What a nanobody needs to hold a cupin domain: a residue-by-residue walk

The target is a ChrR-like cupin domain-containing protein from Dikarya, the large group of fungi that includes yeasts, molds and mushrooms.
Target sequence: MPKLESEFKPASSIASQASHNGTLTQRVLSHDSDTGDKTVLLAHSPGAKWGNTEDDETSTCIHEYWEECYIIEGRLYDVGKKLWFEAGSYCCRPPGMVHGPYRADEVVGCREVAWVRYPAKTV
The binder is a nanobody of 118 residues, a single antibody domain that reaches its target mainly through three loops, CDR1, CDR2 and CDR3.
Starting binder sequence: QVQLVESGGGLVQAGGSLRLSCAASGSTSSIFGMGWYRQAPGKERELVAAIGFFLGSTYYADSVKGRFTISRDNAKNTVYLQMNSLKPEDTAVYYCAARVTGREGLYWGQGTQVTVSS

Predicted starting complex, target first:
Amino acid sequence: MPKLESEFKPASSIASQASHNGTLTQRVLSHDSDTGDKTVLLAHSPGAKWGNTEDDETSTCIHEYWEECYIIEGRLYDVGKKLWFEAGSYCCRPPGMVHGPYRADEVVGCREVAWVRYPAKTV
Amino acid sequence: QVQLVESGGGLVQAGGSLRLSCAASGSTSSIFGMGWYRQAPGKERELVAAIGFFLGSTYYADSVKGRFTISRDNAKNTVYLQMNSLKPEDTAVYYCAARVTGREGLYWGQGTQVTVSS
Repeated sequence: MPKLESEFKPASSIASQASHNGTLTQRVLSHDSDTGDKTVLLAHSPGAKWGNTEDDETSTCIHEYWEECYIIEGRLYDVGKKLWFEAGSYCCRPPGMVHGPYRADEVVGCREVAWVRYPAKTV
Repeated sequence: QVQLVESGGGLVQAGGSLRLSCAASGSTSSIFGMGWYRQAPGKERELVAAIGFFLGSTYYADSVKGRFTISRDNAKNTVYLQMNSLKPEDTAVYYCAARVTGREGLYWGQGTQVTVSS
């Protein structure tokens, strides 16, 4: 099913799922069940850390989908680059891009919107 | 460059309420969030509540969820911690902290004592 029609509503009215031992909350704002494409609101609690697996701040992330992120509130520390990325920062990650690992701000955490898009299947 | 002043601490009986205030002054335009920490004797300082300044997103430690509420007066550089249903284990020095763009450390207030008697 393509993404359903949806007018403005508070994101807080959308069900959330916790992962990473409760340090990551995801709200799926829209989802195409045929492609797997989704738009998600991510909330990282204060001091959350992650890499290839949850609680793993030593290994980098890699995935086979396109990911665009915009940081809405707080900040993320990229451990490999030794840089903070603050609210207002944007990234575009093609499939196979090596990135992270990350930590969220120790007081504010981090909130970001992410757009996930899967490449078309090749035959 | 940011100064934080806490107030509102004191002695209260178990089940009672207190409201802490933290007023920020100085270069406050670069603050992107504030939080309340607490430290009981012999324990490490722990984050109990935080609020982000852009979305107003809040965080609460599990031990205070449903009892404590952090809020911000947008017209003032002040955050509040409403503490309800207080327990003896909430006894601690409570510190306000601010997070500032471009700074790695925190700005800290002087702390305010909260004592909950049984």

Residues are numbered sequentially along each chain, so the nanobody positions don't follow an antibody numbering scheme. Nothing here was tested at the bench: the structures and the effects on binding alike are a model's predictions.

The site on the target mixes charge and grease. Strands supply I72, E73, R75, E86, D105 and R111, while loops add P46, G74, V107 and V108. In the starting design, the binder's CDR2 lies along E73: F54, L55 and G56 all hydrogen-bond to it through their backbones, and S57 reaches both E73 and R111. F32 in CDR1 sits against G74, R75, D105 and V108. From CDR3, R99 forms a salt bridge with the target's D105 while lying close to the like-charged R75, and L106 rests on V107. Below, mutations are tried on the incumbent, the best design so far, and kept only if the prediction improves.

The first variant, G52M + T58V, changed two CDR2 positions. G52 made only slight contact with the target's E73 and V108, and T58 just grazed R111. Predicted affinity after G52M + T58V stands far below that of the incumbent, so the starting design stayed. The model gave no reliable placement for either new side chain. Methionine is far bulkier than glycine and may crowd this spot, but the two changes came together and can't be judged separately.

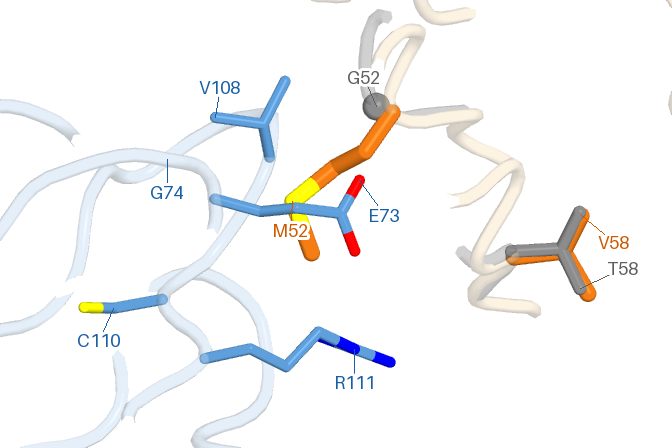
Close-up of G52M + T58V with the target's E73, G74, V108, C110 and R111; old side chains are gray, new ones orange and target residues blue. Throughout, dashed lines are the polar contacts of just the one model drawn; some don't hold up in repeat predictions, and the text doesn't count them.

Next came Y59K, at the end of CDR2, where the tyrosine's ring lay against the target's S45 and P46. What is modeled in this case is Y59K, and it appears to impair binding to the target severely. The incumbent was unchanged. The lysine had no dependable position at the interface. A likely reason is that lysine swaps a broad aromatic ring, well suited to resting on proline, for a flexible charged chain.

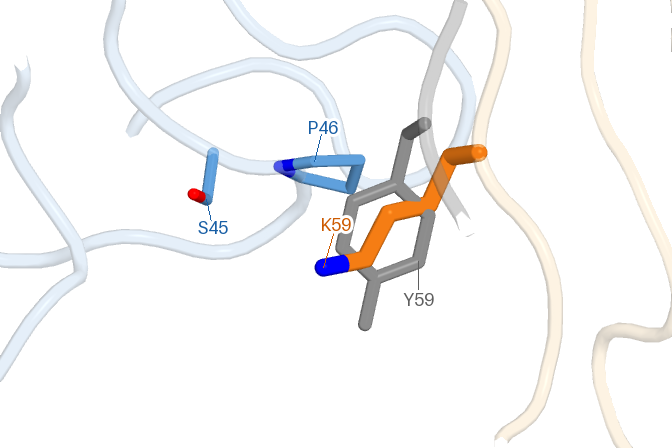
Close-up of Y59K with the target's S45 and P46.

S57H addressed a busier CDR2 residue. S57 hydrogen-bonded to the target's E73 and R111 and also lay against R111. Binding-wise, the S57H variant is badly impaired in the prediction, and S57 was retained. No trustworthy contacts could be read for the histidine. Its ring is much larger than serine's small hydroxyl group, so it may not fit where serine served both partners.

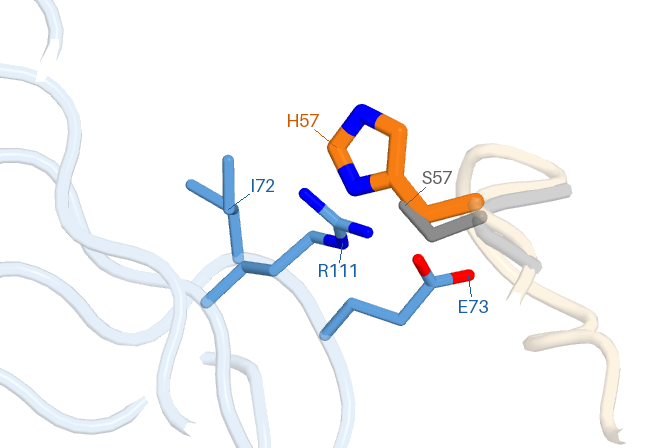
Close-up of S57H with the target's I72, E73 and R111.

T58Q returned to the neighboring position, this time alone. The threonine made only slight contact with R111. T58Q seems to leave predicted affinity about intact, which was not enough to replace the incumbent. The glutamine found no lasting partner on the target. Since the threonine contributed little contact to begin with, there was probably little to lose.

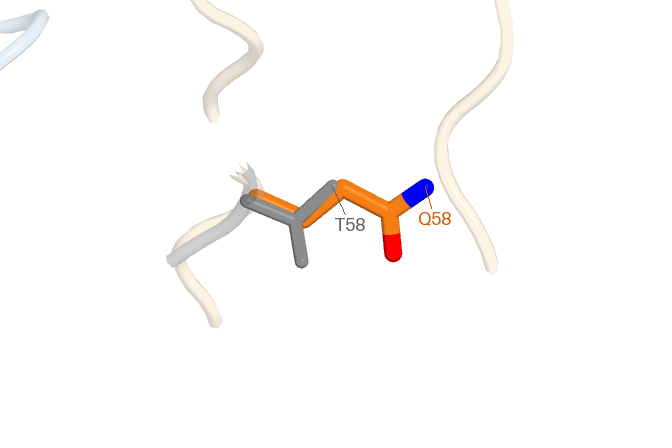
Close-up of T58Q; no target residue is close enough to be drawn.

F54P replaced a CDR2 phenylalanine that lay against the target's I72 and E73 and hydrogen-bonded to E73 through its backbone. With F54P, the overall complex seems about as tightly bound in the prediction, and the incumbent kept its place. The proline touched I72 and E73 only lightly. S57 gained a backbone hydrogen bond to E73, while Y37 lost its contact with V107 and R103 its backbone hydrogen bond to R75. The new bond may offset part of the loss, but the contacts alone don't explain so even a result.

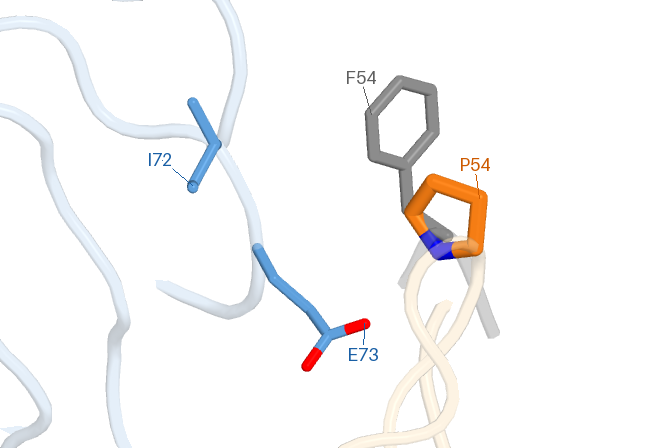
Close-up of F54P with the target's I72 and E73.

R99V moved to CDR3. The arginine formed a salt bridge with the target's D105 and lay against both D105 and R75, the latter carrying the same positive charge. Carrying R99V, the binder forms a predicted interaction with the target that is stronger than that of the incumbent. R99V was therefore carried forward. The valine gave up the salt bridge and settled against V107. Contact between two greasy side chains, along with relief from the like charge of R75, may have outweighed the lost pairing.

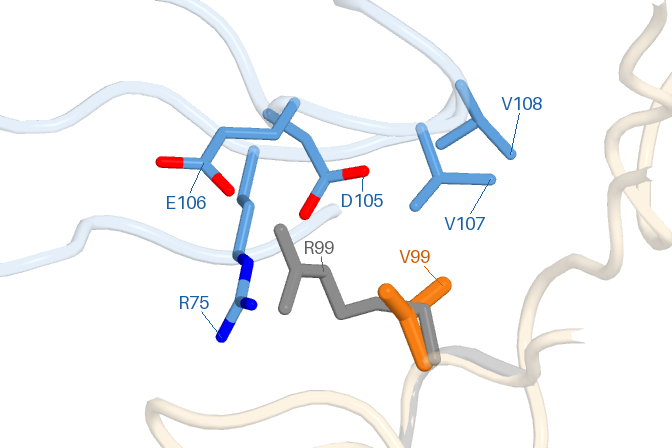
Close-up of R99V with the target's R75, D105, E106, V107 and V108.

L55R, built on the V99 design, altered a CDR2 leucine that nestled against the target's I72, E73 and R111, with a backbone hydrogen bond to E73. Predicted affinity after L55R stands far below that of the incumbent, and the leucine remained. The arginine's placement was too uncertain to yield contacts. It would replace a greasy side chain beside I72 with a positive charge near the like-charged R111, a plausible source of trouble even with the acidic E73 nearby.

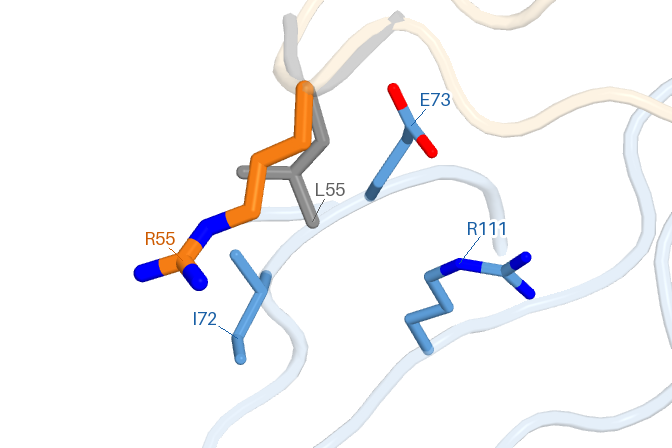
Close-up of L55R, with the variant laid onto the earlier design's pose, and the target's I72, E73 and R111.

F32Y was a subtle change in CDR1, adding one hydroxyl group to a ring that lay against G74, R75, D105 and V108. What is modeled in this case is F32Y, and it appears to impair binding to the target strongly. F32 was kept. Yet the tyrosine still touched G74, R75 and V108, and it hydrogen-bonded to R75 and D105. On contacts alone it looks like a fair exchange, so they don't explain the size of the drop.

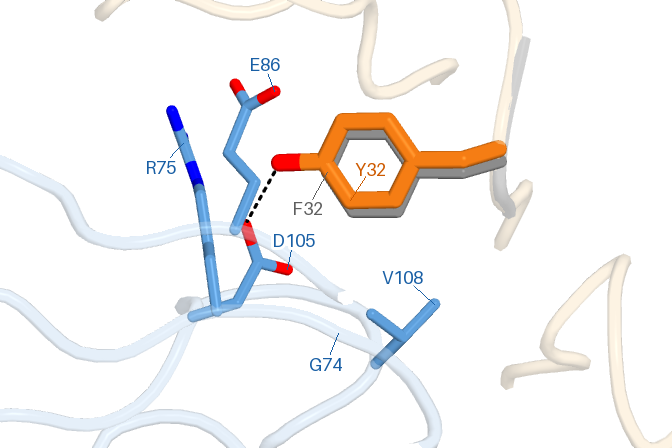
Close-up of F32Y with the target's G74, R75, E86, D105 and V108.

V99I then enlarged the incumbent's CDR3 valine, which rested on V107, by a single carbon. Binding-wise, the V99I variant is predicted to be badly impaired, so V99 stayed. The isoleucine could not be placed with confidence. The two residues are similarly greasy and nearly the same size, and nothing in the contacts accounts for such a large effect.

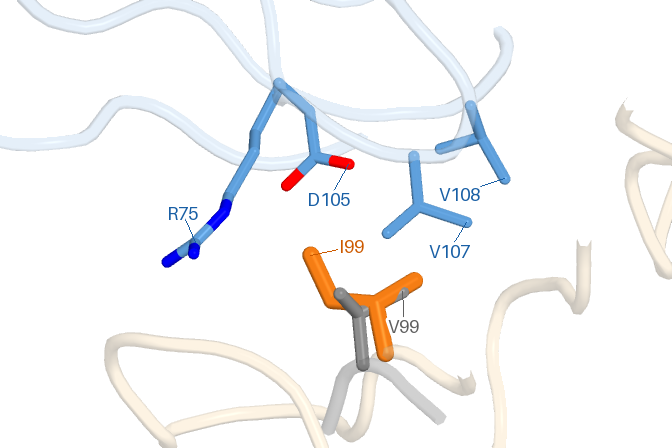
Close-up of V99I with the target's R75, D105, V107 and V108.

A50S changed a small residue at the start of CDR2, where the alanine sat against V107. A50S seems to enhance predicted affinity, and it joined R99V in the incumbent. The serine stayed against V107 and added a hydrogen bond from its side chain to that residue's backbone. The likely benefit is an extra polar contact at almost no cost in size.

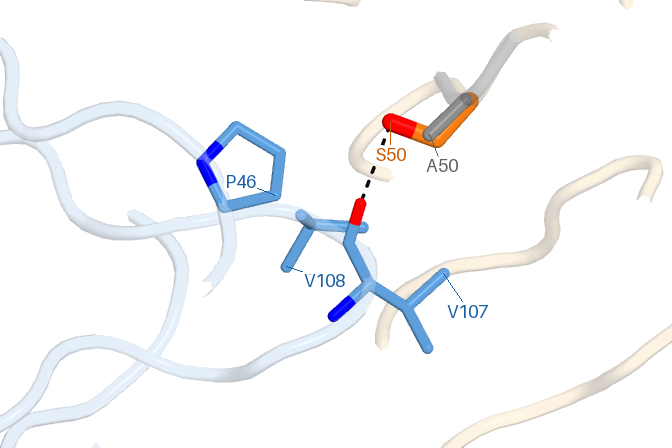
Close-up of A50S with the target's P46, V107 and V108.

G33S + G102N gave side chains to two glycines. G33, in CDR1, made slight contact with V108, while G102, in CDR3, hydrogen-bonded to the target's E86 through its backbone. With G33S + G102N, the overall complex seems much more loosely bound in the prediction, and both glycines were retained. Neither new residue had a reliable pose. Added bulk at either site could be to blame, but this pair can't show which mutation did the harm.

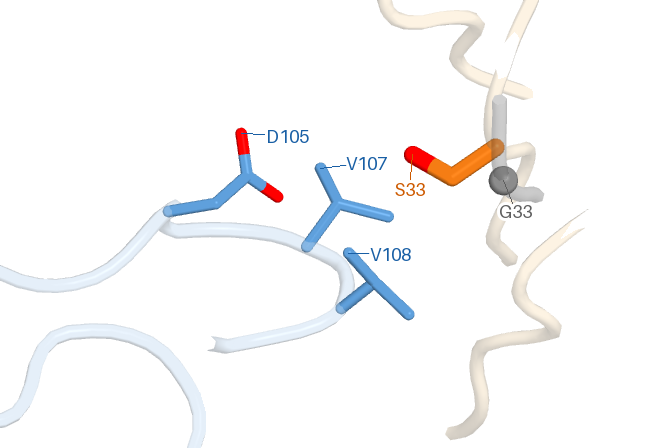
Close-up of G33S, from the G33S + G102N variant, with the target's D105, V107 and V108.

V99R + L106S worked on two CDR3 positions, restoring the original arginine at 99 and replacing a leucine at 106. In the incumbent, both V99 and L106 lay against V107. Carrying V99R + L106S, the binder forms a predicted interaction with the target that is stronger than that of the incumbent. Both mutations were carried forward, alongside A50S. R99 again paired with D105 near R75, and it now also touched V107 and V108. S106 kept only a slight contact with V107, while E104 gained a backbone hydrogen bond to R75. The regained charge pairing may help, but the two changes arrived together and the credit can't be divided.

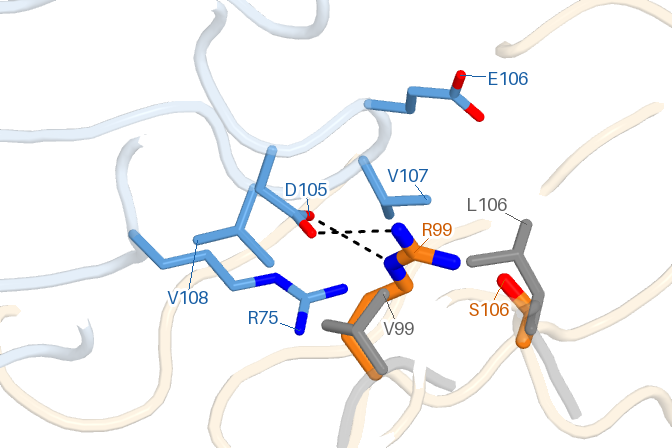
Close-up of V99R + L106S with the target's R75, D105, E106, V107 and V108.

R103N tested a CDR3 arginine whose backbone hydrogen-bonded to the target's R75. Predicted affinity after R103N stands about level with that of the incumbent, which therefore stayed. The asparagine made the same backbone hydrogen bond, though the neighboring E104 lost its contacts with the target's W84. Because residue 103 meets the target through its backbone, its side chain may matter little.

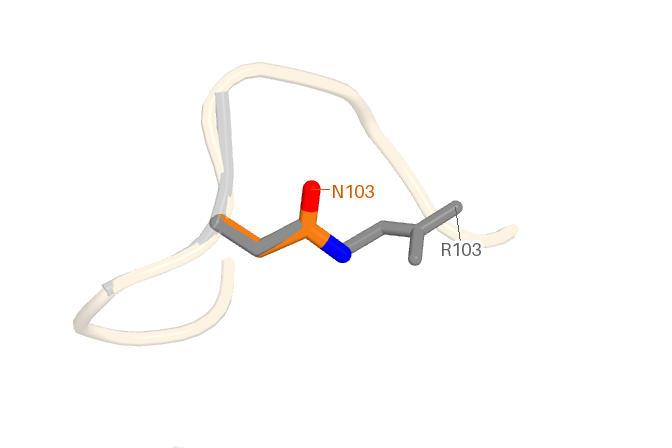
Close-up of R103N; no target residue is close enough to be drawn.

R99L put a greasy residue in place of the restored arginine, which paired with D105, lay near R75 and touched V107 and V108. What is modeled in this case is R99L, and it appears to impair binding to the target severely. R99 stayed. The leucine still touched both valines but had no pairing with D105; F32 also lost its contact with D105, and E104 its hydrogen bond to W84. Losing the polar link to D105 is a plausible cause, though valine's earlier gain, in a different background, warns against a simple rule.

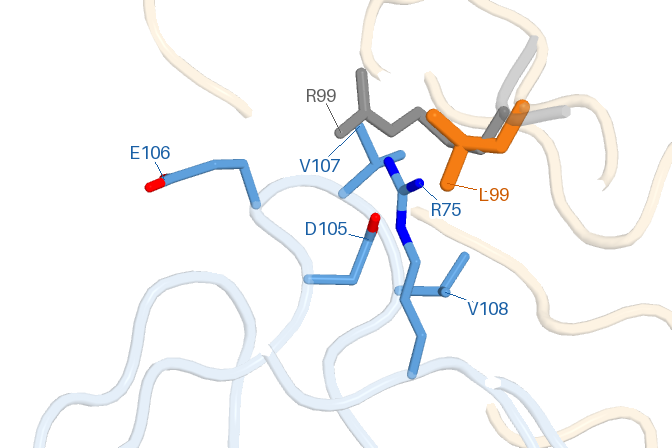
Close-up of R99L with the target's R75, D105, E106, V107 and V108.

R99Q kept position 99 polar but removed the charge that paired with D105. Binding-wise, the R99Q variant is roughly unchanged in the prediction, so the arginine held its place. The glutamine hydrogen-bonded to D105 and lay against D105, V107 and V108, while E104 lost its packing against W84. A neutral hydrogen bond may substitute well enough for the salt bridge here.

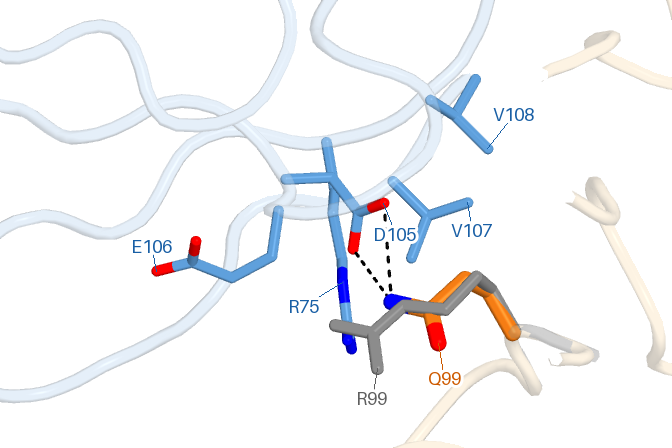
Close-up of R99Q with the target's R75, D105, E106, V107 and V108.

G52S revisited the CDR2 glycine that lightly touched E73 and V108, now with a much smaller side chain than methionine. G52S seems to diminish predicted affinity, and the glycine was kept. The serine did lie against E73, but F54 lost its backbone hydrogen bond to that residue, L55 its contact with R111, and R99 its contact with V108. Even a small side chain may disturb its neighbors here.

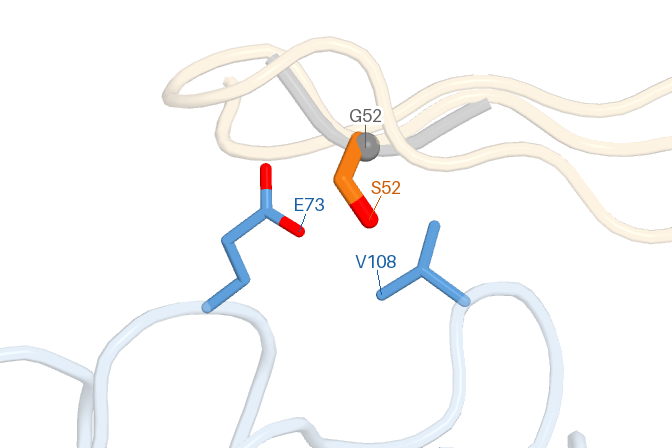
Close-up of G52S with the target's E73 and V108.

R99E reversed the charge at position 99, where the arginine paired with D105 beside R75. With R99E, the overall complex seems more loosely bound in the prediction, and R99 remained. The glutamate formed a salt bridge with R75 but now sat near D105, which shares its negative charge. F54 lost its contact with E73, and E104 lost hydrogen bonds to R75 and W84. Trading one unfavorable charge neighbor for another, with those losses besides, probably explains the decline.

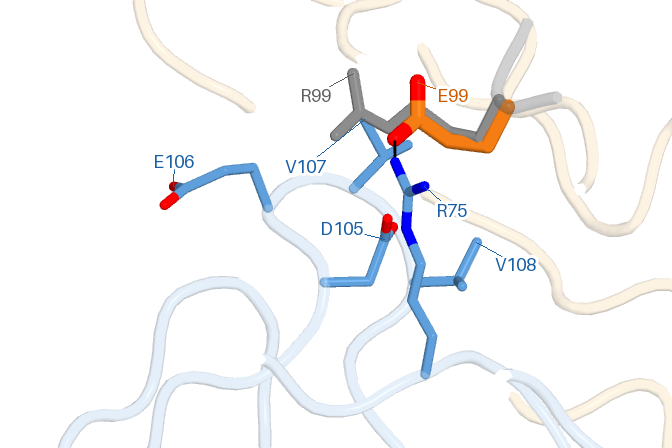
Close-up of R99E with the target's R75, D105, E106, V107 and V108.

R103E reversed the charge at 103, where the arginine's recorded link to the target was its backbone hydrogen bond to R75. Carrying R103E, the binder forms a predicted interaction with the target that about matches that of the incumbent, so R103 was retained. The glutamate preserved the backbone hydrogen bond. As with asparagine, the side chain seems to have little influence.

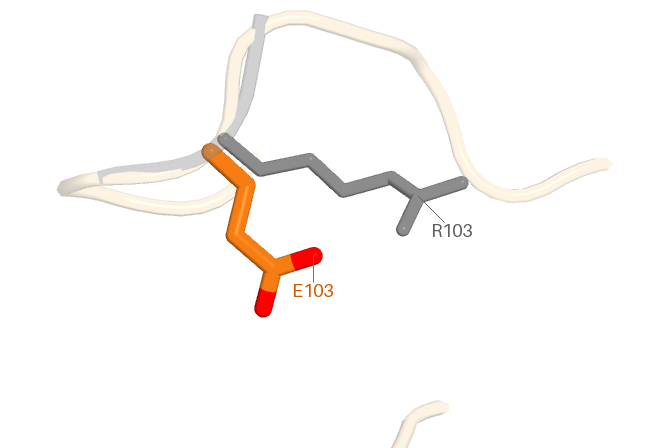
Close-up of R103E; no target residue is close enough to be drawn.

The best design overall was the one that gained V99R + L106S on top of A50S. Since position 99 had returned to arginine, it differs from the starting binder only by A50S and L106S. Its predicted binding is far better than the start's, and the model is confident in its interface.
Final binder sequence: QVQLVESGGGLVQAGGSLRLSCAASGSTSSIFGMGWYRQAPGKERELVASIGFFLGSTYYADSVKGRFTISRDNAKNTVYLQMNSLKPEDTAVYYCAARVTGREGSYWGQGTQVTVSS

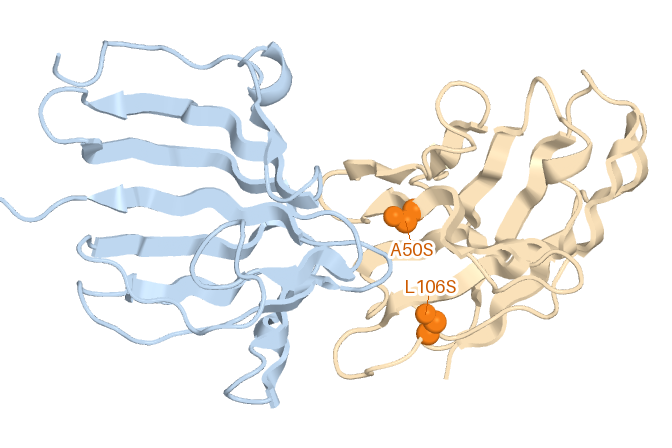
The whole final complex, with the target in pale blue, the binder in pale orange and the side chains that differ from the start as orange spheres.

What does this target want from a binder? The predictions favor a CDR2 that follows E73 closely. That means a greasy leucine at 55 beside I72, a small hydroxyl-bearing serine at 57 between E73 and R111, and an aromatic tyrosine at 59 against P46. Glycine is favored at 52, where serine alone was worse and methionine fared badly as part of a pair. At 50, serine adds a hydrogen bond to V107's backbone without much bulk. In CDR1, phenylalanine is favored at 32 over tyrosine, for reasons the contacts don't reveal.

Position 99 depends on its surroundings. Valine beat arginine in the starting background, but in the final one arginine and glutamine, both linked to D105, are predicted to do about equally well, while leucine and glutamate do worse. Isoleucine failed in the valine background. Positions 54, 58 and 103 tolerated the single changes tried, so they look like places to adjust other properties. Serine at 106 belongs to the best design, but its own share is unresolved, as is the blame between serine at 33 and asparagine at 102. Above all, the predictions advise against putting a positive charge at 55 or 59, a bulky ring at 57, or a negative charge at 99 beside D105.